# Fitting a minibinder to a potassium channel protein

The surface covered by the binder belonged to a potassium channel protein from Methanosarcinales, and may represent a single domain of it. Hydrophobic side chains from helices and strands ran across this surface, interspersed with charged residues and exposed backbone.

Target sequence: MVDTENNFNPDDHMVLIGFGDVGRRVAGVLHDENVNFIIIDTDHGKLKDSEYNYIIGDGVDEETLKRAGVETAHTVIITLGSDTNAIFSTLVARNLNPHAIMLVRANHQPSIDKIYKAGADYVASLPSTAGQMLTRLTLTEQESEEMILMYEGIMVEKYKVTHRSPLKNKSIIELNLIETTGCSIIGIQEGDTLLTKITPEQKIKENSTLAIVGTEEQIKKFKNRFEHKE

The starting binder had 85 residues and three helices: NDEKEEAIQFFRNLLDYLSQRNPGVSEDVKESFQKILENFEENDDDFDDLDDLIQFLFISFFILLIIYNRFGSSSFSSFFRRRRR

Modelled complex:
């Protein structure tokens, strides 16, 4: 569709592909930070009353991406509601610009690897509700690693506290985890109760499940330090 | 609801971890992201879908890292200084 009302300089800018609920709020953040950006969306009705620069078009269409200046963009942010379209948009954008930082929304877990293979640098994925990265990480094993890889190898992993664990009955402050492992505990599941406000005095109970955050190396260090032998 | 509050607290915990471990998470990133979190604590009706809120918070945090990790760079961060926030 047509270009925005405003003169737009497509050098050293960000391109936001998708203006649904997530995209609209991302645009608000970019605007409040005075970022030079342009929006691509198919729905003129969502954009016509906005104060933003935009192009009406399909985010998988090469000519639309070229008109938005993807070839010279610093960053491309893809917030499409369809993972199929996110994969294709990523492929086209990466082909046009081998160097841009590419941040892509994934709505479903199986799409994450495909989006990375399409050329994304970072994938924002949360395939389930719920505060709930912690809840999902503590309830099901298959979600933990994929939910966190989007931040430079930062991972959240669950860790079960057994009756033989050296963590049992220790307070958070006693363990000094940041200094000793580089990890932090950001949630504790005790039966049906999920604790997210964790004080230094919080004691770790037997049979609880910890959500620990760190790099892969830091998590390995945590496990080596606190894992009890069988 | 309780799930929204749990999500916001998860991001506060994550921000606290990153701030302690990574000088690249500047005070500007912390302040900007805290304002985003506070806005959602105070407004009950901003997102219909909690997953959308959580995805927005991840994307926003990373965008702020991109913006402010370029702070002091002549290419992208200079652009912001000329435009006033």
């Amino acid at each position: 569709m047509v270009d925005t009302e405003n003169n737009f300089n497509p050098d050293d800018h960000m391109v936001l592909i998708g203006f649904g609920d997530v995209g609209r709020r991302v645009a608000g953040v970019l605007h409040d930070e005075n970022v030079n950006f342009i929006i691509i969306d198919t729905d003129h009705g969502k954009l016509k009353d906005s104060e933003y620069n935009y192009i009406i078009g399909d985010g998988v269409d090469e000519e639309t991406l070229k008109r938005a200046g993807v070839e010279t963009a610093h960053t491309v942010i893809i917030t499409l509601g369809s993972d199929t379209n996110a994969i294709f948009s990523t492929l086209v954008a990466r082909n046009l610009n081998p160097h841009a930082i590419m941040l892509v929304r994934a709505n479903h877990q199986p799409s994450i690897d495909k989006i990375y293979k399409a050329g994304a640098d970072y994938v924002a994925s949360l395939p389930s509700t719920a505060g709930q990265m912690l809840t999902r990480l503590t309830l099901t094993e298959q979600e933990s690693e994929e939910m966190i890889l989007m931040y430079e190898g930062i991972m959240v992993e669950k860790y079960k506290v057994t009756h033989r664990s050296p963590l049992k009955n220790k307070s958070i402050i006693e363990l000094n985890l940041i200094e000793t492992t580089g990890c932090s505990i950001i949630g504790i599941q005790e039966g049906d109760t999920l604790l997210t406000k964790i004080t230094p005095e919080q004691k770790i109970k037997e049979n609880s499940t910890l959500a620990i955050v760190g790099t892969e190396e830091q998590i390995k260090k945590f496990k080596n330090r606190f894992e009890h032998k069988e | 609801n309780d799930e929204k509050e749990e999500a916001i607290q998860f991001f506060r915990n994550l921000l606290d971890y990153l701030s302690q471990r990574n000088p690249g998470v500047s005070e500007d990133v912390k302040e900007s992201f805290q304002k985003i979190l506070e806005n959602f604590e105070e407004n009950d009706d901003d997102f219909d879908d909690l997953d959308d809120l959580i995805q927005f918070l991840f994307i926003s945090f990373f965008i702020l890292l991109i913006i402010y990790n370029r702070f002091g760079s002549s290419s992208f961060s200079s652009f912001f200084r000329r435009r006033r926030r």

All structures and outcomes here were predicted by a model, and none was measured. Each design made a few swaps in the binder and was compared with the reference, the best design up to that point, beginning with the starting binder.

## Design 1

Swapping glutamine 9 to asparagine, aspartate 52 to serine and isoleucine 66 to threonine put this design behind in the prediction. Asn9 gained a hydrogen bond to target Thr196. In the third helix, however, Ser52 gave up a salt bridge to target Arg105, and Thr66 hardly reached target Ile101, against which isoleucine had rested. The binder shifted, and these losses probably outweighed the new bond.

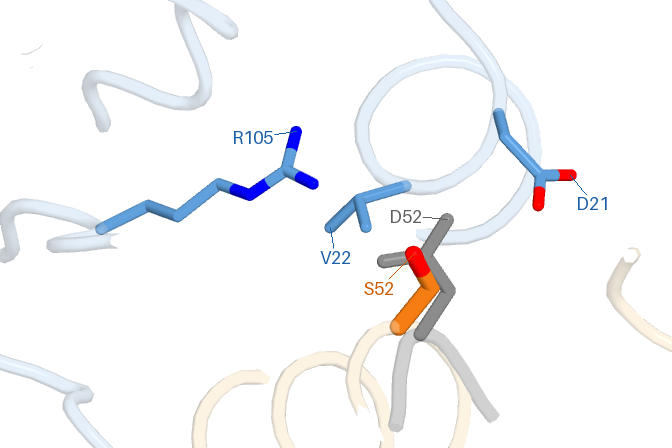
Aspartate 52 to serine near target Asp21, Val22 and Arg105, with the old side chain gray, the new one orange and target residues blue. In every panel, a dashed line is a polar contact in that particular model; the text goes by what most predictions agree on, which may be fewer bonds.

## Design 2

With phenylalanine 10 to methionine and glutamine 55 to alanine, the prediction was about level. In the first helix, Met10 traded target Met133 and Leu134 for Ala130 and Thr196 while keeping Ile186. Ala55 still touched target Arg105 but lost glutamine's hydrogen bonds, which therefore seemed dispensable. Neither swap was kept.

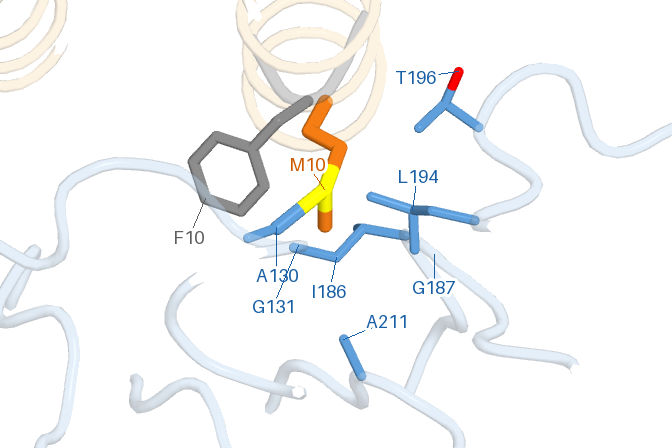
Phenylalanine 10 to methionine beside target Ala130, Ile186 and Thr196.

## Design 3

Glutamine 9 to asparagine, now paired with phenylalanine 58 to glutamine, came out ahead in the prediction. Asn9 again bonded to target Thr196. In the third helix, Phe58 had lain against target Met133, Met150 and Tyr151; as the binder shifted, Gln58 instead met target Ala124 and hydrogen-bonded to Tyr122. An amide may suit a site with a hydroxyl nearby, although neither swap was tested alone. This design became the reference.

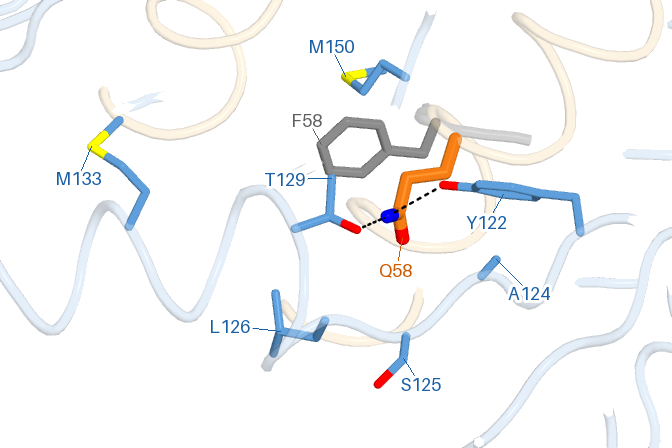
Phenylalanine 58 to glutamine among target Tyr122, Ala124, Met133 and Met150.

## Design 4

The prediction placed aspartate 46 to asparagine, with glutamine 58 to alanine, behind the reference. Loop residue 46 kept its hydrogen bond to target Arg25, as expected for a bond made by backbone. Ala58 lost the bond to target Tyr122 and only grazed Leu126, making it the likelier cause.

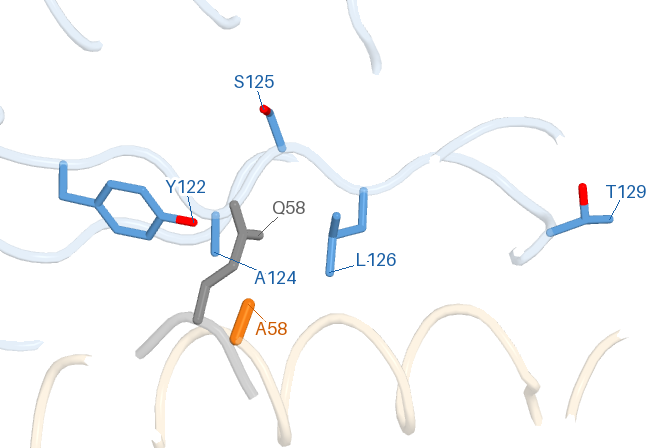
Glutamine 58 to alanine near target Tyr122, Ala124 and Leu126.

## Design 5

Phenylalanine 62 to tyrosine, phenylalanine 71 to arginine and serine 77 to leucine together came out ahead in the prediction. In the third helix, Tyr62 preserved the ring's packing against target Leu103, Tyr122 and Met150 and added hydrogen bonds to the backbone of Met150 and Tyr151. Arg71 exchanged a backbone bond to target His74 for a salt bridge and hydrogen bond with Glu33. Leu77, in the tail, had no lasting partner. The new polar pairings plausibly explained the gain, and all three swaps entered the reference.

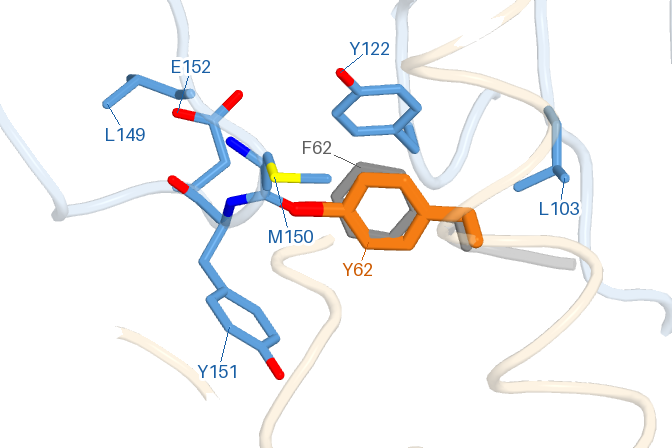
Phenylalanine 62 to tyrosine among target Leu103, Tyr122, Met150 and Tyr151.

## Design 6

Glutamate 6 to aspartate and aspartate 48 to glutamate left the prediction essentially unchanged. Asp6, in the first helix, stayed against target Leu194 and added a hydrogen bond to Thr196. In the loop, Glu48 escaped the like charge of target Asp21. Both looked chemically helpful, but brought no clear benefit and were not kept.

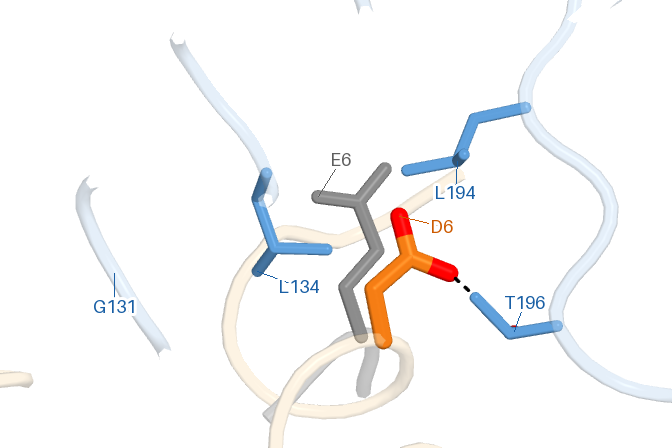
Glutamate 6 to aspartate beside target Leu194 and Thr196.

## Design 7

Three swaps in the third helix, leucine 50 to tyrosine, phenylalanine 56 to leucine and phenylalanine 61 to tyrosine, fell behind in the prediction. Position 50 had no stable contact either way. Phe56 had spanned target Arg25, Val26 and Val29, but the smaller leucine missed Val29, while Tyr61 lost contact with target Met150. Reduced hydrophobic packing was a reasonable explanation.

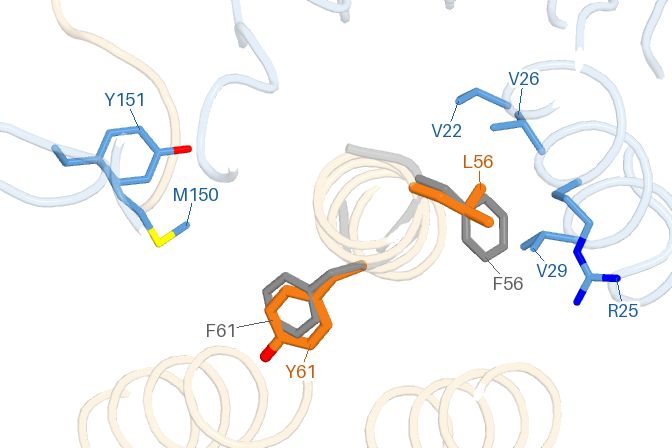
Phenylalanine 56 to leucine and phenylalanine 61 to tyrosine, with target Arg25, Val26, Val29 and Met150.

## Design 8

The prediction hardly moved with aspartate 2 to glutamine and phenylalanine 76 to proline. Position 2 stayed clear of the target. In the tail, Pro76 gave up phenylalanine's contact with target Ile101, which apparently contributed little. The reference stood.

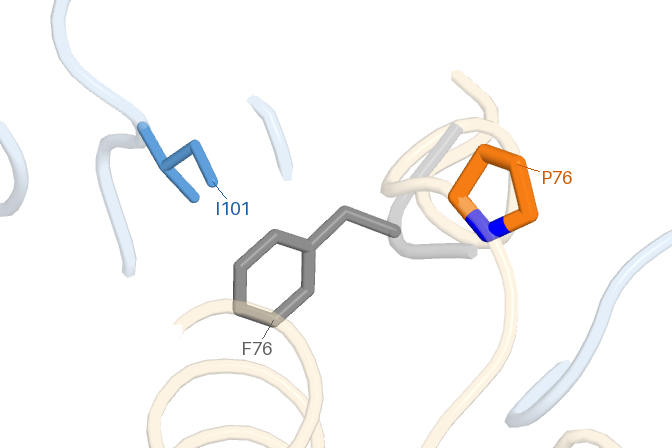
Phenylalanine 76 to proline near target Ile101.

## Design 9

Aspartate 48 to glutamate, this time with serine 60 to alanine, drew level with the reference in the prediction. Glu48 again avoided target Asp21, suggesting that this repulsion cost little. Position 60, in the third helix, merely brushed target Val29 with either small side chain. Both swaps were dropped.

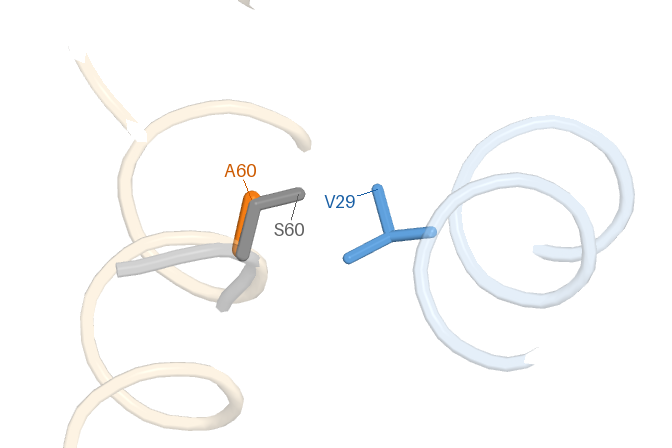
Serine 60 to alanine beside target Val29.

## Design 10

Changing arginine 70 to asparagine and phenylalanine 80 to valine produced a design that came out behind in the prediction. Near the end of the third helix, Asn70 hydrogen-bonded to target His74 but lost the salt bridge to Asp12. In the tail, Phe80 had nestled among target Ile101, Leu103, Asp121 and Tyr122, and valine held none of them. Either loss could have been responsible.

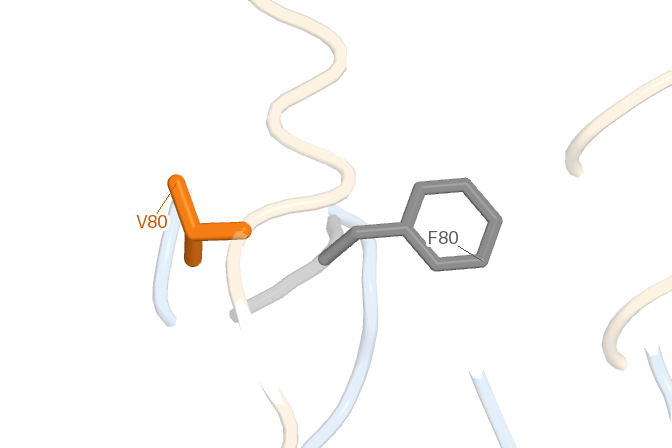
Phenylalanine 80 to valine, with the old binder laid onto the new pose and no target residue close enough to draw.

## Design 11

Phenylalanine 33 to tyrosine and arginine 83 to leucine came out neither ahead nor behind in the prediction. Tyr33, in the second helix, lost contact with target Met150. In the tail, where arginine had only skimmed target Tyr116, Leu83 bonded to that residue through its backbone and packed against target Leu149. Gain and loss may have cancelled, and neither swap was retained.

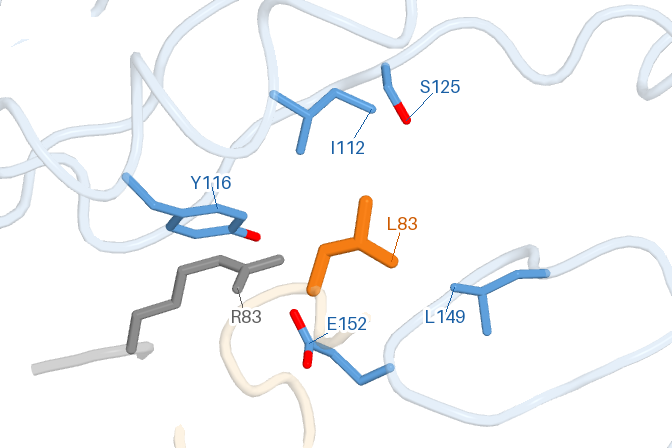
Arginine 83 to leucine near target Tyr116 and Leu149, with the old binder laid onto the new pose.

## Design 12

The design carrying phenylalanine 56 to methionine and arginine 70 to lysine came out behind in the prediction. Lys70 preserved the salt bridge to target Asp12 and the contact with His74. Met56 kept target Arg25 but lost Val26 and Val29, and the binder shifted. As in design 7, replacing the ring with a slimmer side chain was the more likely problem.

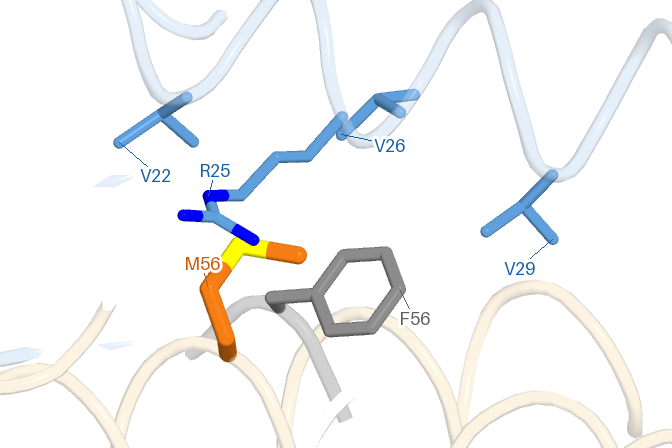
Phenylalanine 56 to methionine beside target Arg25, Val26 and Val29.

## Design 13

Glutamate 6 to asparagine, tyrosine 17 to arginine and phenylalanine 56 to tryptophan landed far behind in the prediction. Trp56 maintained phenylalanine's contacts, but the first helix suffered as the binder moved. Tyr17 had packed against target Cys183, Ser184 and Val213, hydrogen-bonding to Gln218 and the Gly182 backbone; Arg17 did none of this. Asn6 left target Leu194, and binder Asn9 lost its partners too. A flexible, charged side chain was probably a poor substitute for the tyrosine, though the other swaps may have contributed.

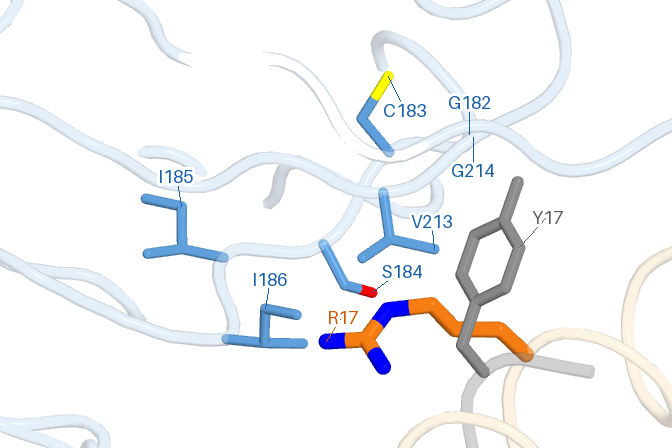
Tyrosine 17 to arginine near target Gly182, Cys183, Ser184 and Val213.

## Design 14

Together, leucine 14 to glutamate, leucine 77 to lysine and arginine 83 to leucine came out far behind in the prediction. Leu14, in the first helix, had rested on target Met150, whereas Glu14 scarcely reached target Val213. The binder shifted and its Asn9 disengaged. Position 77 remained without a partner, and Leu83, tolerated in design 11, just grazed target Leu149. Suspicion therefore fell on placing a charge against a hydrophobic surface at position 14.

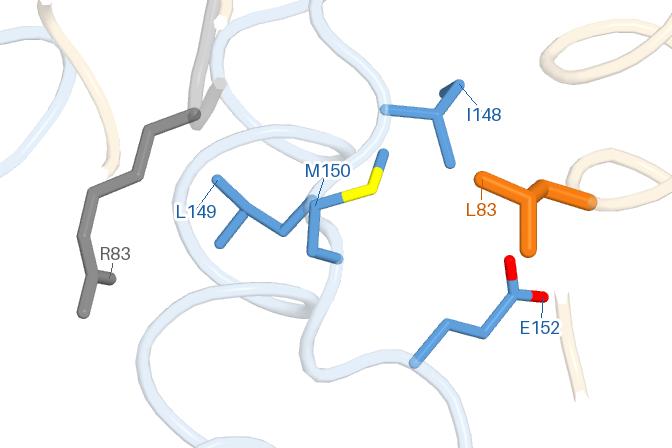
Arginine 83 to leucine near target Leu149 and Glu152, with the old binder laid onto the new pose.

## Design 15

Leucine 14 to tyrosine and serine 78 to tryptophan trailed the reference in the prediction. Tyr14 left target Met150 for Tyr151, Ile154 and Val213, and Trp78 gave the tail a new contact with target Glu152. Binder Asn22 lost its hydrogen bond to target Tyr151. The larger ring at position 14 may have disturbed the fit, but the contacts did not clearly explain the result.

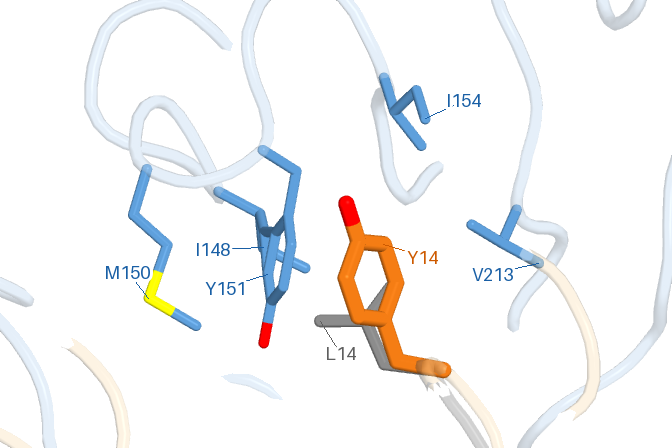
Leucine 14 to tyrosine among target Met150, Tyr151, Ile154 and Val213.

## Design 16

Combining isoleucine 36 to alanine, aspartate 51 to alanine and arginine 83 to lysine set the design behind in the prediction. Ala36, in the second helix, largely lost contact with target Val29. Early in the third helix, Ala51 touched target Leu126 but gave up Pro127 and a hydrogen bond to the Ser128 backbone. The binder shifted, and a new salt bridge from Lys83 to target Glu145 apparently could not compensate.

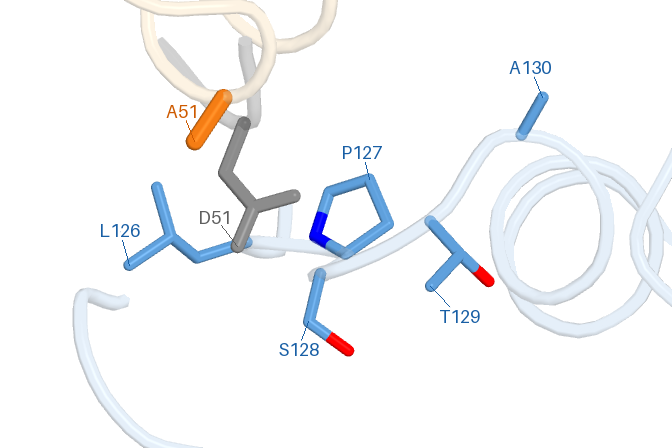
Aspartate 51 to alanine beside target Leu126, Pro127 and Ser128.

## Design 17

Glutamine 55 to valine and arginine 81 to lysine roughly matched the reference in the prediction. Val55 replaced hydrogen bonds to target Arg105 and the backbone of Ala106 and Ala124 with packing against Arg105 and Leu126. Position 81 stayed away from the target. Binder Asp51 also lost its bond to target Ser128, so that bond alone seemed unlikely to explain design 16. The reference was unchanged.

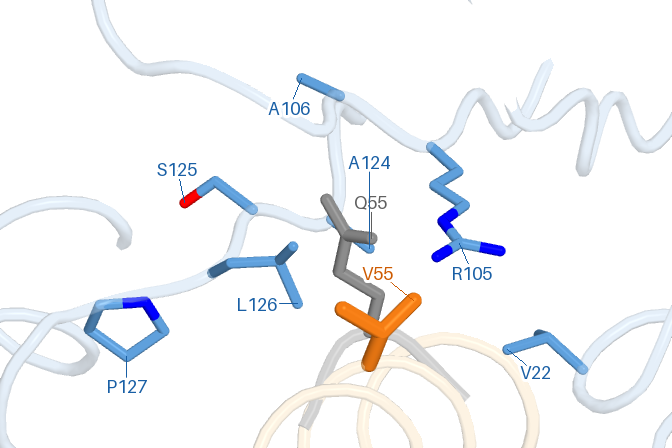
Glutamine 55 to valine among target Arg105, Ala106, Ala124 and Leu126.

## Design 18

Glutamate 6 to leucine and glutamine 55 to methionine made little difference to the prediction and were not kept. Leu6 extended its contacts from target Leu194 to Leu134 and Thr196. Met55 exchanged hydrogen bonds for broad packing against target Val22, Arg105 and Ala124 through Leu126. As with alanine and valine, position 55 appeared to tolerate a nonpolar side chain without benefiting.

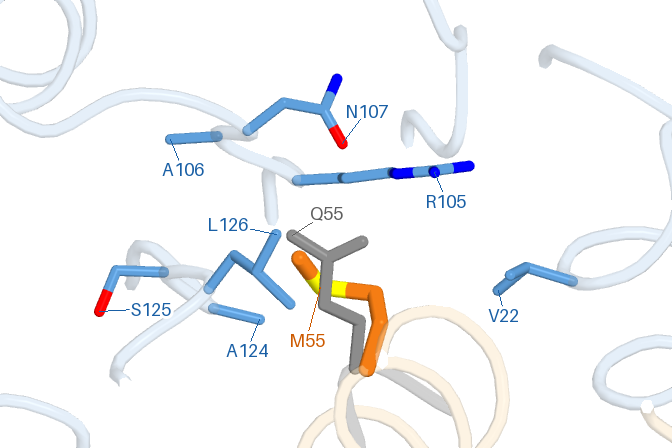
Glutamine 55 to methionine among target Val22, Arg105, Ala124 and Leu126.

## What the predictions favored

Design 5 was the best overall, coming out far ahead of the start with a confidently predicted interface. It carried Asn9, Gln58, Tyr62, Arg71 and Leu77.

Final sequence: NDEKEEAINFFRNLLDYLSQRNPGVSEDVKESFQKILENFEENDDDFDDLDDLIQFLQISFYILLIIYNRRGSSSFLSFFRRRRR

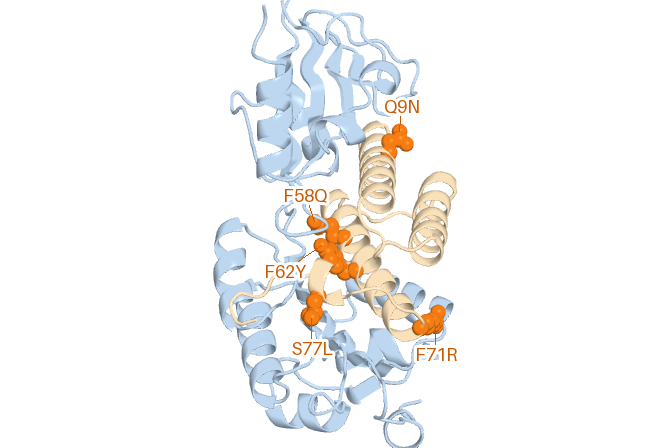
The final complex, with the target pale blue, the binder pale orange and side chains that differ from the start shown as orange spheres.

Because swaps came in groups, each residue's role remained an inference. In the binder's first helix, the predictions favored leucine at 14 against target Met150, and tyrosine at 17 for packing and hydrogen bonding around target Ser184 and Gln218. Asparagine at 9 suited target Thr196.

In the third helix, they favored phenylalanine at 56 across target Arg25, Val26 and Val29, glutamine at 58 for target Tyr122, and tyrosine at 62 reaching the backbone of target Met150 and Tyr151. They also favored complementary charges, with binder Asp52 facing target Arg105, and binder Arg70 and Arg71 facing target Asp12 and Glu33. Binder positions 6, 48 and 55 appeared permissive.

The predictions argued most strongly against charged side chains at binder positions 14 and 17. They also discouraged shrinking the hydrophobic residues at 36, 56, 66 and 80. Extra contacts alone were no guarantee of progress: the favored designs kept a hydrophobic core and set polar groups where the target offered a partner.